Refining an antibody Fv against the molybdopterin synthase sulfur carrier subunit

The target is the sulfur carrier subunit of molybdopterin synthase, a small protein that supplies sulfur for making the molybdenum cofactor.

Target sequence: MVKVEFLGPIGKADMELEVSSLKELKEVLKKDQELSSWLEDCAVAVNDTIVNSLEVALRSGDRVSLLPPVCGG

The site spans helices, strands and loops, with an acidic pair of residues flanked by nonpolar side chains and lysines. The binder is an antibody Fv. Its residues are labelled heavy or light, and numbering runs sequentially along each chain.

Starting Fv: VH: QVQLVQSGAEVKKPGASVKVSCKGSGYIFLHRAIHWVRQAPGQRLEWIGEISAMWDIERYNQKFKGRVTLTVDISASTAYMELSSLRSEDTAVYYCARLSRGGLQDPIWGQGTLVTVSS VL: DVVMTQSPLSLPVTPGEPASISCRSSQSLVDSKGITLLNWYLQKPGQSPQLLIYGVSNRASGVPDRFSGSGSGTDFTLKISRVEAEDVGVYYCMQALEYPLTFGQGTKVEIK

The two are predicted to dock like this:
């Protein structure tokens, strides 16, 4: 299970998902219409490290954080 | 520094297409949507559309009736706007911008690209 | 489309005097969470637009406190308490609630 955290003003509770990559996570999150207005402006971190590629594998126990624009500056 | 740099001015004939580039630097380009806005001479700003490569989000102003295509080259940190079937009323300065709809704002605008459509 | 209407369209001011710009939307700009999605931009001569105010009344980073925004629902106001020479340009309100995003006609502020 991968834990997904939504930081700042997004206001969504943490999720646990069975996904093995950022690409898989993307497809799951895109289906939530309430979330979509935030997604396009969020930075993404895996285990507290900001990522700059969709080519990121995810393993059980990994944490993915969605960071709204102003949180990081 | 964070910036968006656009391709240079274009002169086109009616019926042609134009493709404007917008290269981002100083931030992780993939994470943020790019919006396109134009301003015809003496006119208000007009939103064209937006694209987020990370989330496969594309939104278009219906006023352009499918004449606009937005794309991103992730590896080059470059967004593109292609406008086809050009008309003289498409003469405008075209901007790319990093915008946010939410109350948390960190906007950056490109310098603008003048597209002139004349016979 | 949400229509944004500004007044005045031209605003000559004397340096040091206040200025006030009105913006009206054709529908409420309040979202389902109670956030009002109305922003103000300044386009200085020869420059790209820059954000002044977001969410009706919040100053963007680096914007002097002589700029203030107010309003609710469909009626909004931008005020400059003491206009300075550097404040010349065209001011736009913008709604971000509905697609397509739409701007007002602009208010040209110039020094007399």
């Amino acid at each position: 299970m991968v834990k997904v955290e939504f930081l700042g003003p997004i206001g969504k509770a943490d999720m646990e998902l069975e996904v093995s990559s950022l690409k898989e996570l993307k497809e799951v999150l895109k289906k939530d219409q309430e979330l979509s207005s935030w997604l396009e402006d969020c930075a993404v971190a895996v285990n507290d490290t900001i990522v700059n590629s969709l080519e990121v594998a995810l393993r059980s126990g990994d944490r993915v954080s969605l960071l709204p624009p102003v949180c990081g500056g | 520094q964070v910036q968006l740099v656009q391709s240079g001015a274009e002169v086109k004939k009616p019926g042609a297409s134009v493709k404007v580039s917008c290269k981002g630097s100083g931030y992780i380009f993939l994470h943020r949507a790019i919006h396109w806005v134009r301003q015809a001479p003496g006119q208000r700003l007009e939103w064209i559309g937006e694209i987020s490569a990370m989330w496969d989000i594309e939104r278009y102003n219906q006023k352009f009736k499918g004449r606009v295509t937005l794309t991103v080259d992730i590896s080059a940190s470059t967004a593109y706007m292609e406008l086809s079937s050009l008309r003289s009323e498409d003469t405008a300065v075209y901007y790319c911008a990093r915008l946010s709809r939410g109350g948390l704002q960190d906007p950056i605008w490109g310098q603008g690209t003048l597209v002139t459509v004349s016979s | 489309d949400v229509v944004m209407t500004q007044s005045p369209l031209s605003l000559p001011v004397t340096p040091g005097e206040p200025a006030s710009i009105s913006c009206r939307s054709s529908q409420s700009l309040v979202d389902s969470k109670g956030i009002t999605l109305l922003n103000w931009y300044l386009q200085k001569p020869g420059q790209s637009p820059q954000l002044l105010i977001y969410g009706v009344s919040n100053r963007a980073s680096g914007v002097p406190d002589r700029f203030s925004g107010s309003g609710s629902g469909t009626d909004f106001t931008l005020k400059i308490s003491r206009v300075e020479a550097e404040d010349v340009g065209v001011y736009y309100c913008m709604q971000a609630l509905e697609y397509p995003l739409t701007f007002g006609q602009g208010t040209k502020v110039e020094i007399k």

Each step mutates the parent sequence, meaning the best design so far. All the structures and effects described are computed predictions, and none has been checked by experiment.

1. We begin with heavy L30S + W55Y + R59H. Heavy Leu30 rests on target Ser53, heavy Trp55 lies against target Lys26, Leu29, Leu39 and Leu66, and heavy Arg59 forms a salt bridge with target Glu40. If we introduce these mutations, we see far looser predicted binding and keep the starting design. No reliable complex emerges. Losing the broad indole ring or the salt bridge could be responsible, but the effects cannot be separated.

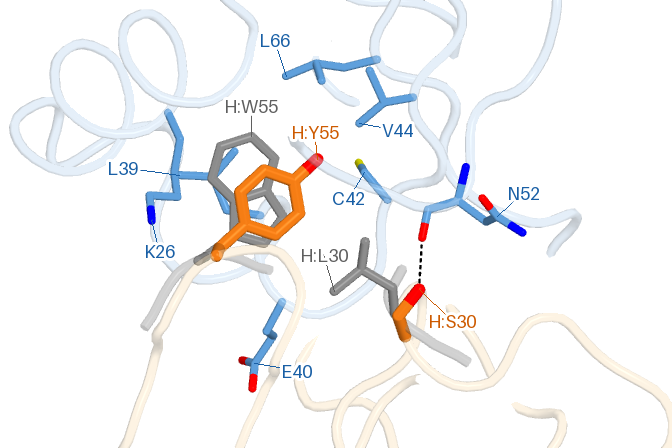
Heavy W55Y and L30S, with old side chains in gray, new ones in orange, and target residues including Lys26, Leu39 and Asn52 in blue. Here and below, any dashes link polar atoms that lie close in one sampled model; the text goes by what most predictions agree on, which may be fewer bonds.

2. In heavy H31F + Q105E, the original histidine touches target Ala43 and Val44 and hydrogen-bonds to the Val51 backbone, while the glutamine has no lasting contact. This variant is predicted to bind about as tightly as the parent sequence, which stays. Heavy Phe31 spreads over target Cys42, Ala43, Val44, Ile50 and Val51, and heavy Glu105 meets target Pro69. Wider packing may offset the lost hydrogen bond.

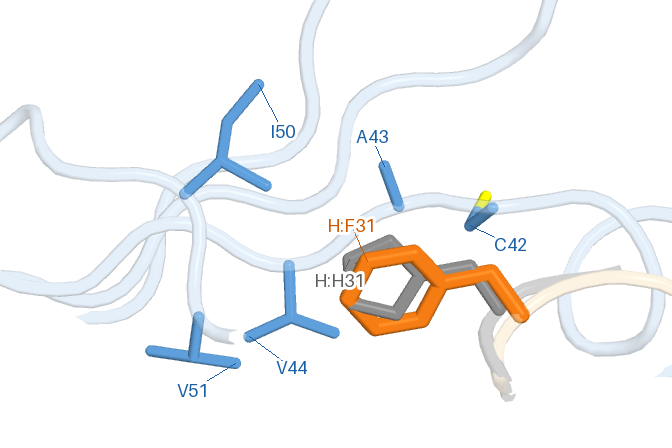
Heavy H31F with target Cys42, Ala43, Val44, Ile50 and Val51.

3. Heavy L30F + S52G + R59S replaces the leucine on target Ser53 and two residues that contact target Glu40. In this variant the modelled association is weaker, and we discard it. Its placement is uncertain, so reduced support for Glu40 is only a possible cause.

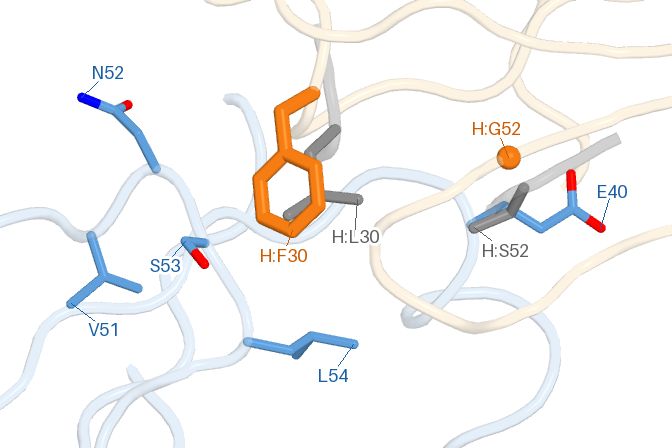
Heavy L30F and S52G near target Glu40, Asn52 and Ser53.

4. Heavy G102Q adds a side chain in CDR-H3, where glycine makes no consistent contact. The prediction for this mutation is improved binding, and it enters the parent sequence. Heavy Gln102 leans on target Trp38, while heavy Trp55 and Asp56 gain backbone hydrogen bonds to target Lys30. The glutamine probably helps by covering an aromatic surface that glycine cannot reach.

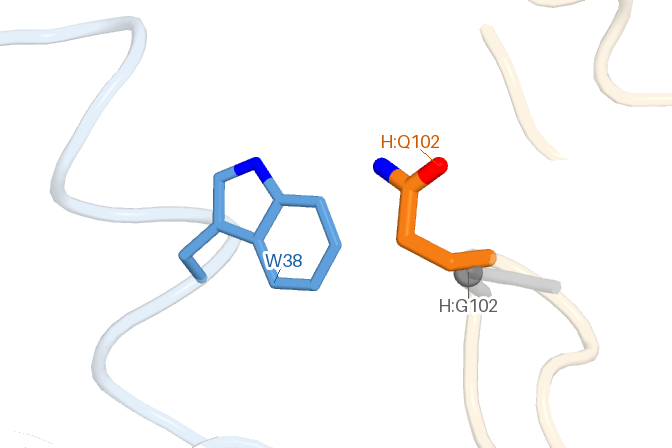
Heavy G102Q beside target Trp38.

5. Heavy H31M puts a flexible chain in place of the ring that touches target Ala43 and bonds to the Val51 backbone. The variant shows a large loss of predicted affinity and is dropped. No dependable pose is available to explain this. Since phenylalanine is tolerated in step 2, a flat ring may matter more here than the hydrogen bond.

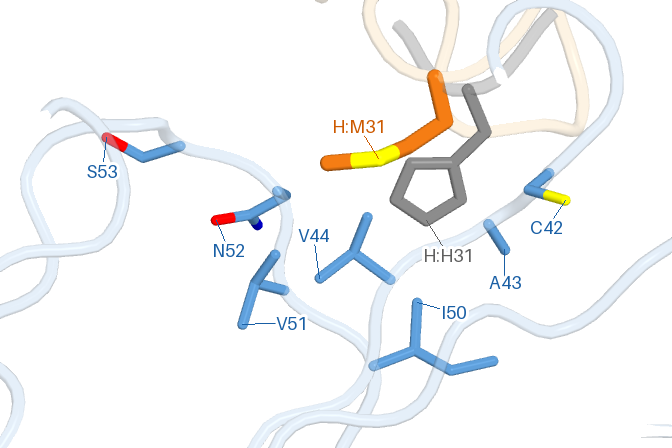
Heavy H31M near target Ala43, Val44, Ile50 and Val51.

6. Next comes heavy S100N + light K33R. The serine grazes target Asp41, and the lysine bonds to the target Ile10 backbone and pairs with Glu34. Predicted binding goes up, and both mutations are carried forward. Heavy Asn100 hydrogen-bonds to target Asp41, and heavy Ser52 gains a bond to the target Glu40 backbone. Light Arg33 gives up the lysine's interactions and only brushes target Pro9 and Trp38. The asparagine looks the likelier contributor, though neither mutation is tested alone.

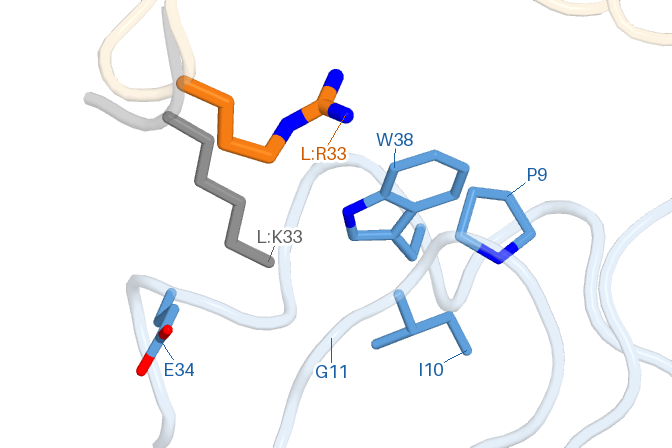
Light K33R with target Pro9, Ile10, Glu34 and Trp38.

7. Light L101I alters a CDR-L3 residue with no persistent target contact. If we introduce it, we see steady predicted binding, and the parent sequence stands. Isoleucine does not engage the target either, which probably explains why the swap matters so little.

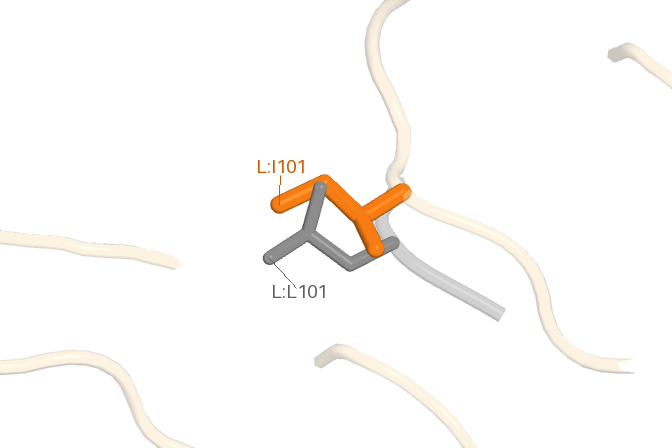
Light L101I, with no target residue near enough to draw.

8. In heavy A33N + I57K + Q102H, the original alanine nestles against target Glu40 and makes backbone hydrogen bonds with Glu40 and Asp41. The isoleucine also touches Glu40, and the glutamine covers target Trp38. This variant is expected to bind less tightly and is set aside. Heavy Asn33 keeps only the Asp41 bond, heavy Lys57 turns to the target Ser36 backbone, and heavy His102 loses Trp38. A poorer fit at either Glu40 or Trp38 could account for the decline.

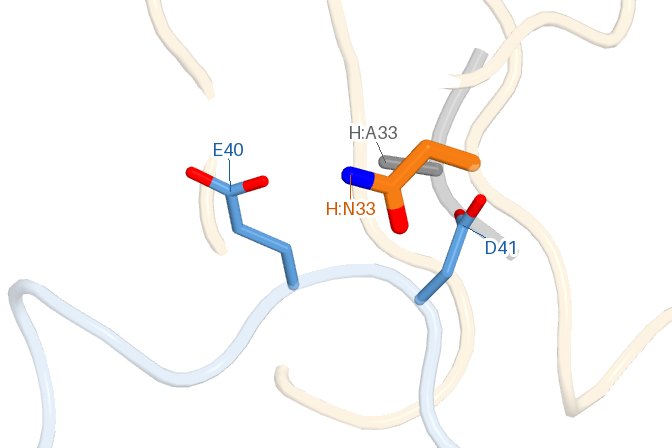
Heavy A33N beside target Glu40 and Asp41.

9. Heavy E50K reverses a negative charge lying close to the similarly charged target Glu40. In this variant the computed interaction is weaker, so the glutamate stays. Heavy Lys50 does form a salt bridge with Glu40, but heavy Arg32 loses both its bridge to target Asp41 and its contact with Pro69. Relieving an apparent repulsion seems to cost more nearby than it returns.

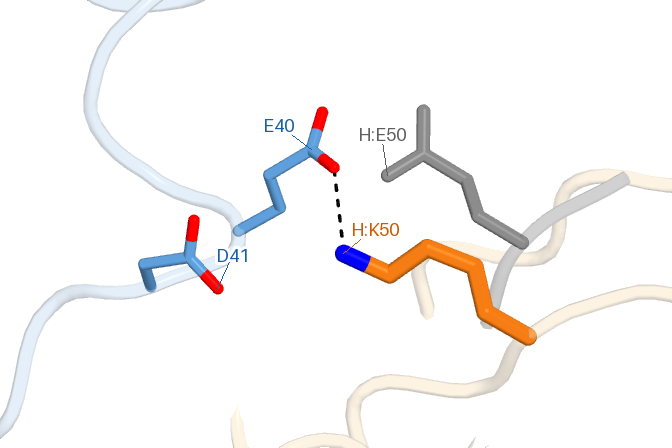
Heavy E50K with target Glu40 and Asp41.

10. Heavy L104Y enlarges a leucine that sits among target Pro9, Trp38, Pro69 and Cys71 and shares a backbone hydrogen bond with Cys71. The prediction is weakened binding, and we retain leucine. Heavy Tyr104 holds none of these contacts, suggesting that its longer, rigid side chain does not fit the space.

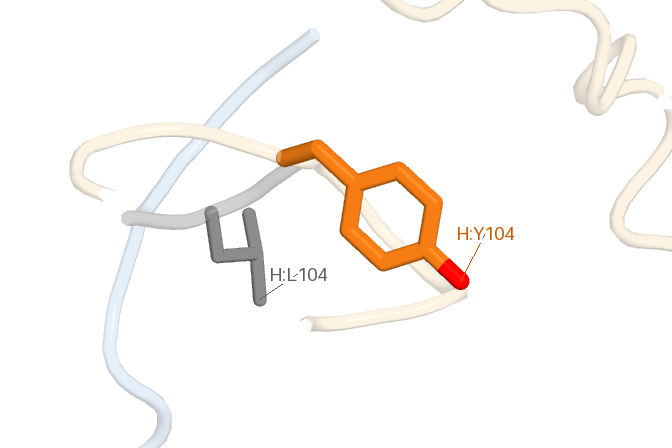
Heavy L104Y, with the old binder laid onto the new pose and no target residue close enough to draw.

11. Heavy L30N + R32K changes a leucine now resting on target Asn52 and the arginine that pairs with target Asp41 and touches Pro69. The variant loses predicted affinity and is not kept. Heavy Asn30 only skims Asn52, while heavy Lys32 bonds to the Asp41 backbone without a salt bridge. Arginine's flat, forked tip may offer something that charge alone cannot, although the lost leucine could also matter.

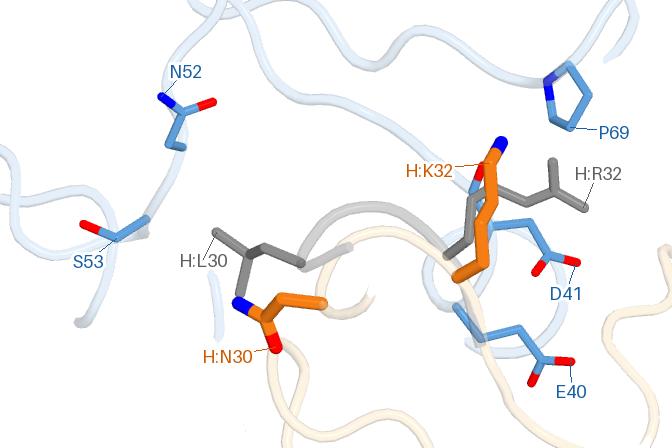
Heavy R32K and L30N near target Asp41, Asn52 and Pro69.

12. Heavy D56E lengthens an aspartate that pairs with target Lys26, makes a backbone hydrogen bond to Lys30 and lies near acidic Glu27. Predicted binding goes down, leaving the parent sequence in place. Heavy Glu56 keeps the Lys26 salt bridge but loses the Lys30 bond, and heavy Ser52 and Trp55 each lose an interaction with target Glu40. The extra methylene may nudge CDR-H2 out of position.

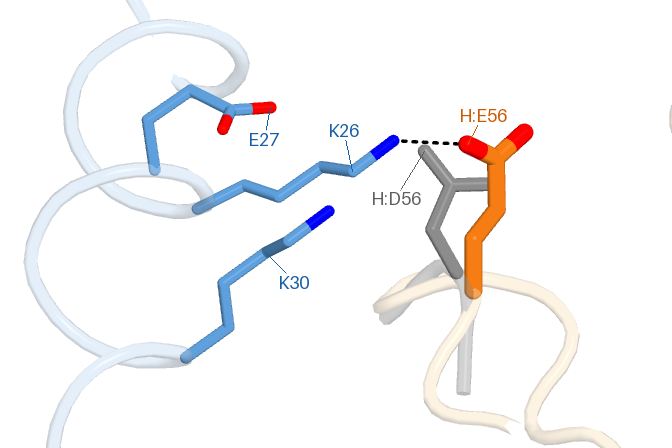
Heavy D56E with target Lys26, Glu27 and Lys30.

13. Heavy G103A adds a methyl group where glycine has no regular partner on the target. If we introduce it, predicted binding holds level, and we keep glycine. Alanine finds no partner either, so the loop appears to accept the methyl without benefiting.

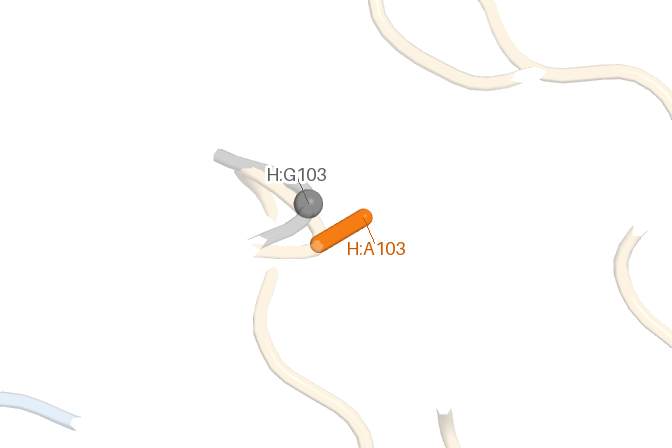
Heavy G103A, with no target residue within drawing range.

14. Heavy L30N + I57V + N100K replaces residues that, respectively, touch target Asn52, touch Glu40 and hydrogen-bond to Asp41. This variant is predicted to bind far less tightly and is rejected. No trustworthy pose shows which mutation is responsible. Adding a positive charge near the acidic pair is evidently no guarantee of improvement.

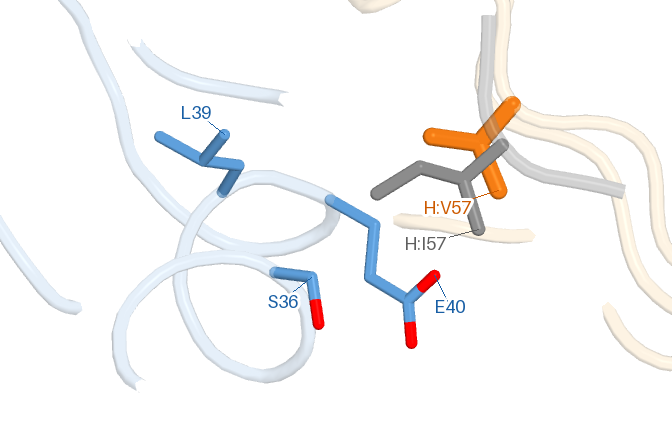
Heavy I57V near target Ser36, Leu39 and Glu40.

15. Heavy L104V + light R33E shortens the leucine among target Pro9, Trp38, Pro69 and Cys71, and reverses the charge of the arginine grazing Pro9 and Trp38. In this variant the modelled association is weaker, and neither mutation is kept. Heavy Val104 retains only Pro69 and the Cys71 backbone bond, while light Glu33 makes no stable contact. Valine may be too short, though the charge reversal could share the blame.

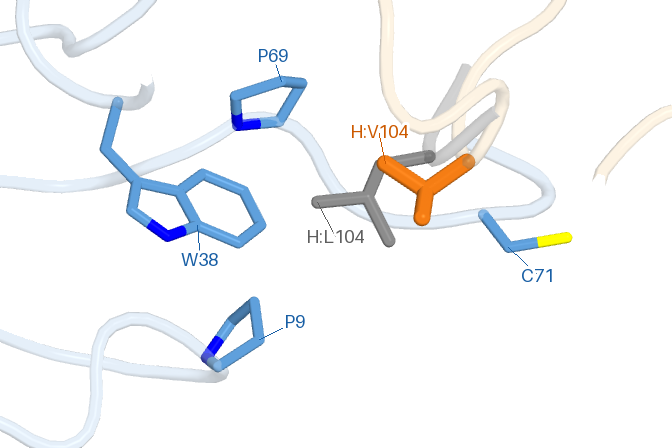
Heavy L104V with target Pro9, Trp38, Pro69 and Cys71.

16. Now consider heavy H31F + heavy M54F + light Y99T. The histidine contacts target Ala43 and the Val51 backbone, the methionine lies on target Val44 and Leu54, and the tyrosine just reaches target Glu40. The prediction is improved binding, and all three join the parent sequence. Heavy Phe31 covers target Cys42, Ala43, Ile50 and Val51, heavy Phe54 adds Val51 to the methionine's contacts, and light Thr99 stays clear. Heavy His35 and Arg101 also gain a hydrogen bond and a salt bridge, respectively, to target Glu40. The two rings plausibly suit this nonpolar patch together, but H31F brings no net gain in step 2, and no single mutation can be credited.

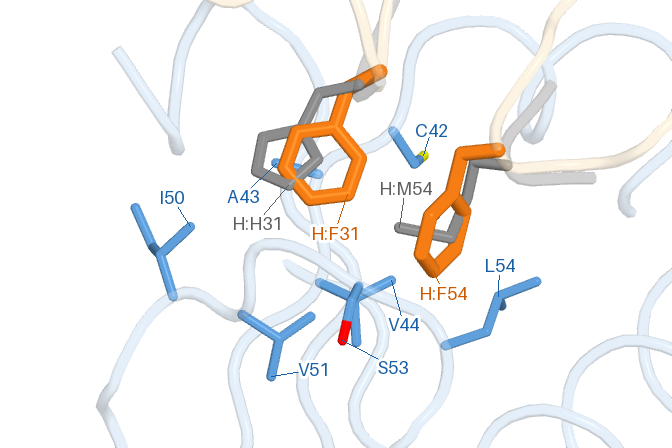
Heavy H31F and M54F with target Ala43, Val44, Ile50, Val51 and Leu54.

17. Heavy R32Y + heavy F54M + light D31T replaces the arginine on target Asp41 and Pro69, the phenylalanine on target Val44, Val51 and Leu54, and an aspartate without lasting contacts. The variant suffers a large loss of predicted affinity and is discarded. Heavy Tyr32 touches only Asp41, with no salt bridge, heavy Met54 misses Val51, and light Thr31 remains unengaged. Heavy His35 and Ser52 also lose their hydrogen bonds to target Glu40, so polar and nonpolar losses probably combine.

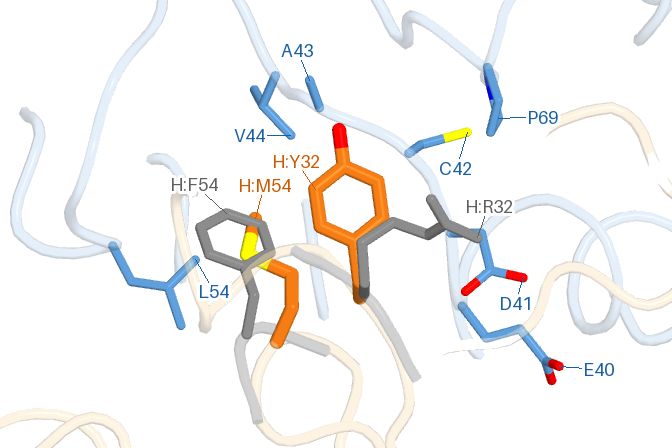
Heavy F54M and R32Y near target Asp41, Val44, Leu54 and Pro69.

18. Heavy L99E places a carboxylate where leucine lightly touches target Asp41. Predicted binding falls, and the parent sequence is retained. The pose shifts, heavy Glu99 makes no firm contact, and heavy Arg32 loses its salt bridge to Asp41. Repulsion from the target's acidic pair is a likely cause.

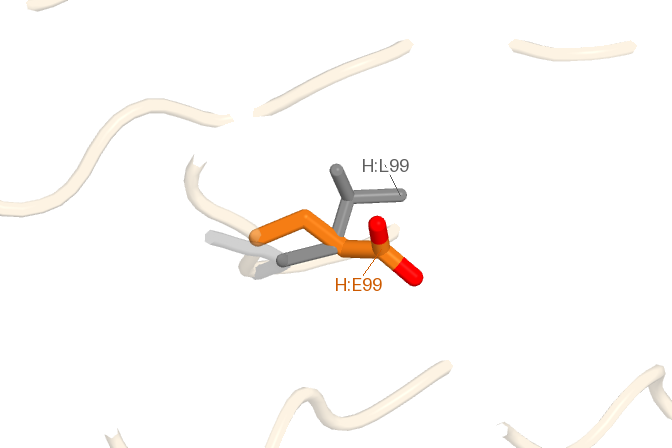
Heavy L99E, with the old binder overlaid on the new pose and no target residue near enough to show.

The best design is the parent sequence established in step 16, which is predicted to bind far better than the starting Fv. It carries heavy H31F + M54F + S100N + G102Q and light K33R + Y99T, and its interface is modelled with confidence.

Final Fv: VH: QVQLVQSGAEVKKPGASVKVSCKGSGYIFLFRAIHWVRQAPGQRLEWIGEISAFWDIERYNQKFKGRVTLTVDISASTAYMELSSLRSEDTAVYYCARLNRQGLQDPIWGQGTLVTVSS VL: DVVMTQSPLSLPVTPGEPASISCRSSQSLVDSRGITLLNWYLQKPGQSPQLLIYGVSNRASGVPDRFSGSGSGTDFTLKISRVEAEDVGVYYCMQALETPLTFGQGTKVEIK

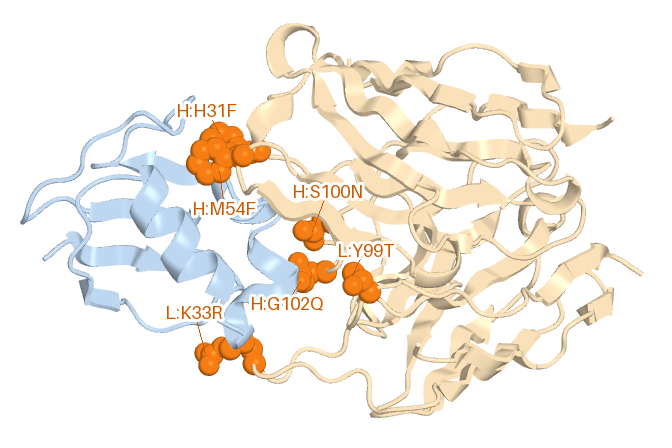
The whole final complex, with the target in pale blue, the binder in pale orange and side chains that differ from the start as orange spheres.

The predictions favor a binder whose heavy chain surrounds target Glu40 and Asp41 with well-placed polar partners. Heavy Arg32 and Asn100 hold Asp41, while heavy His35, Ser52, Arg59 and Arg101 engage Glu40, and the small heavy Ala33 bonds to both through its backbone. A short acidic side chain at heavy position 56 suits target Lys26 and Lys30.

Around this center, the models favor aromatic rings at heavy positions 31 and 54 for the target patch around Ala43, Val44 and Val51, and tryptophan at heavy 55 against target Leu29, Leu39 and Leu66. Target Trp38 is best served by glutamine at heavy 102 and a medium-sized leucine at heavy 104, with help from light Ile35.

The predictions argue against methionine at heavy 31, tyrosine at heavy 104, an added acid at heavy 99, and changes that pull heavy Arg32 off target Asp41, even when they create a new salt bridge. Preserving charge while changing shape is no assurance of preserving predicted affinity, and small swaps that stay out of the target's reach offer little.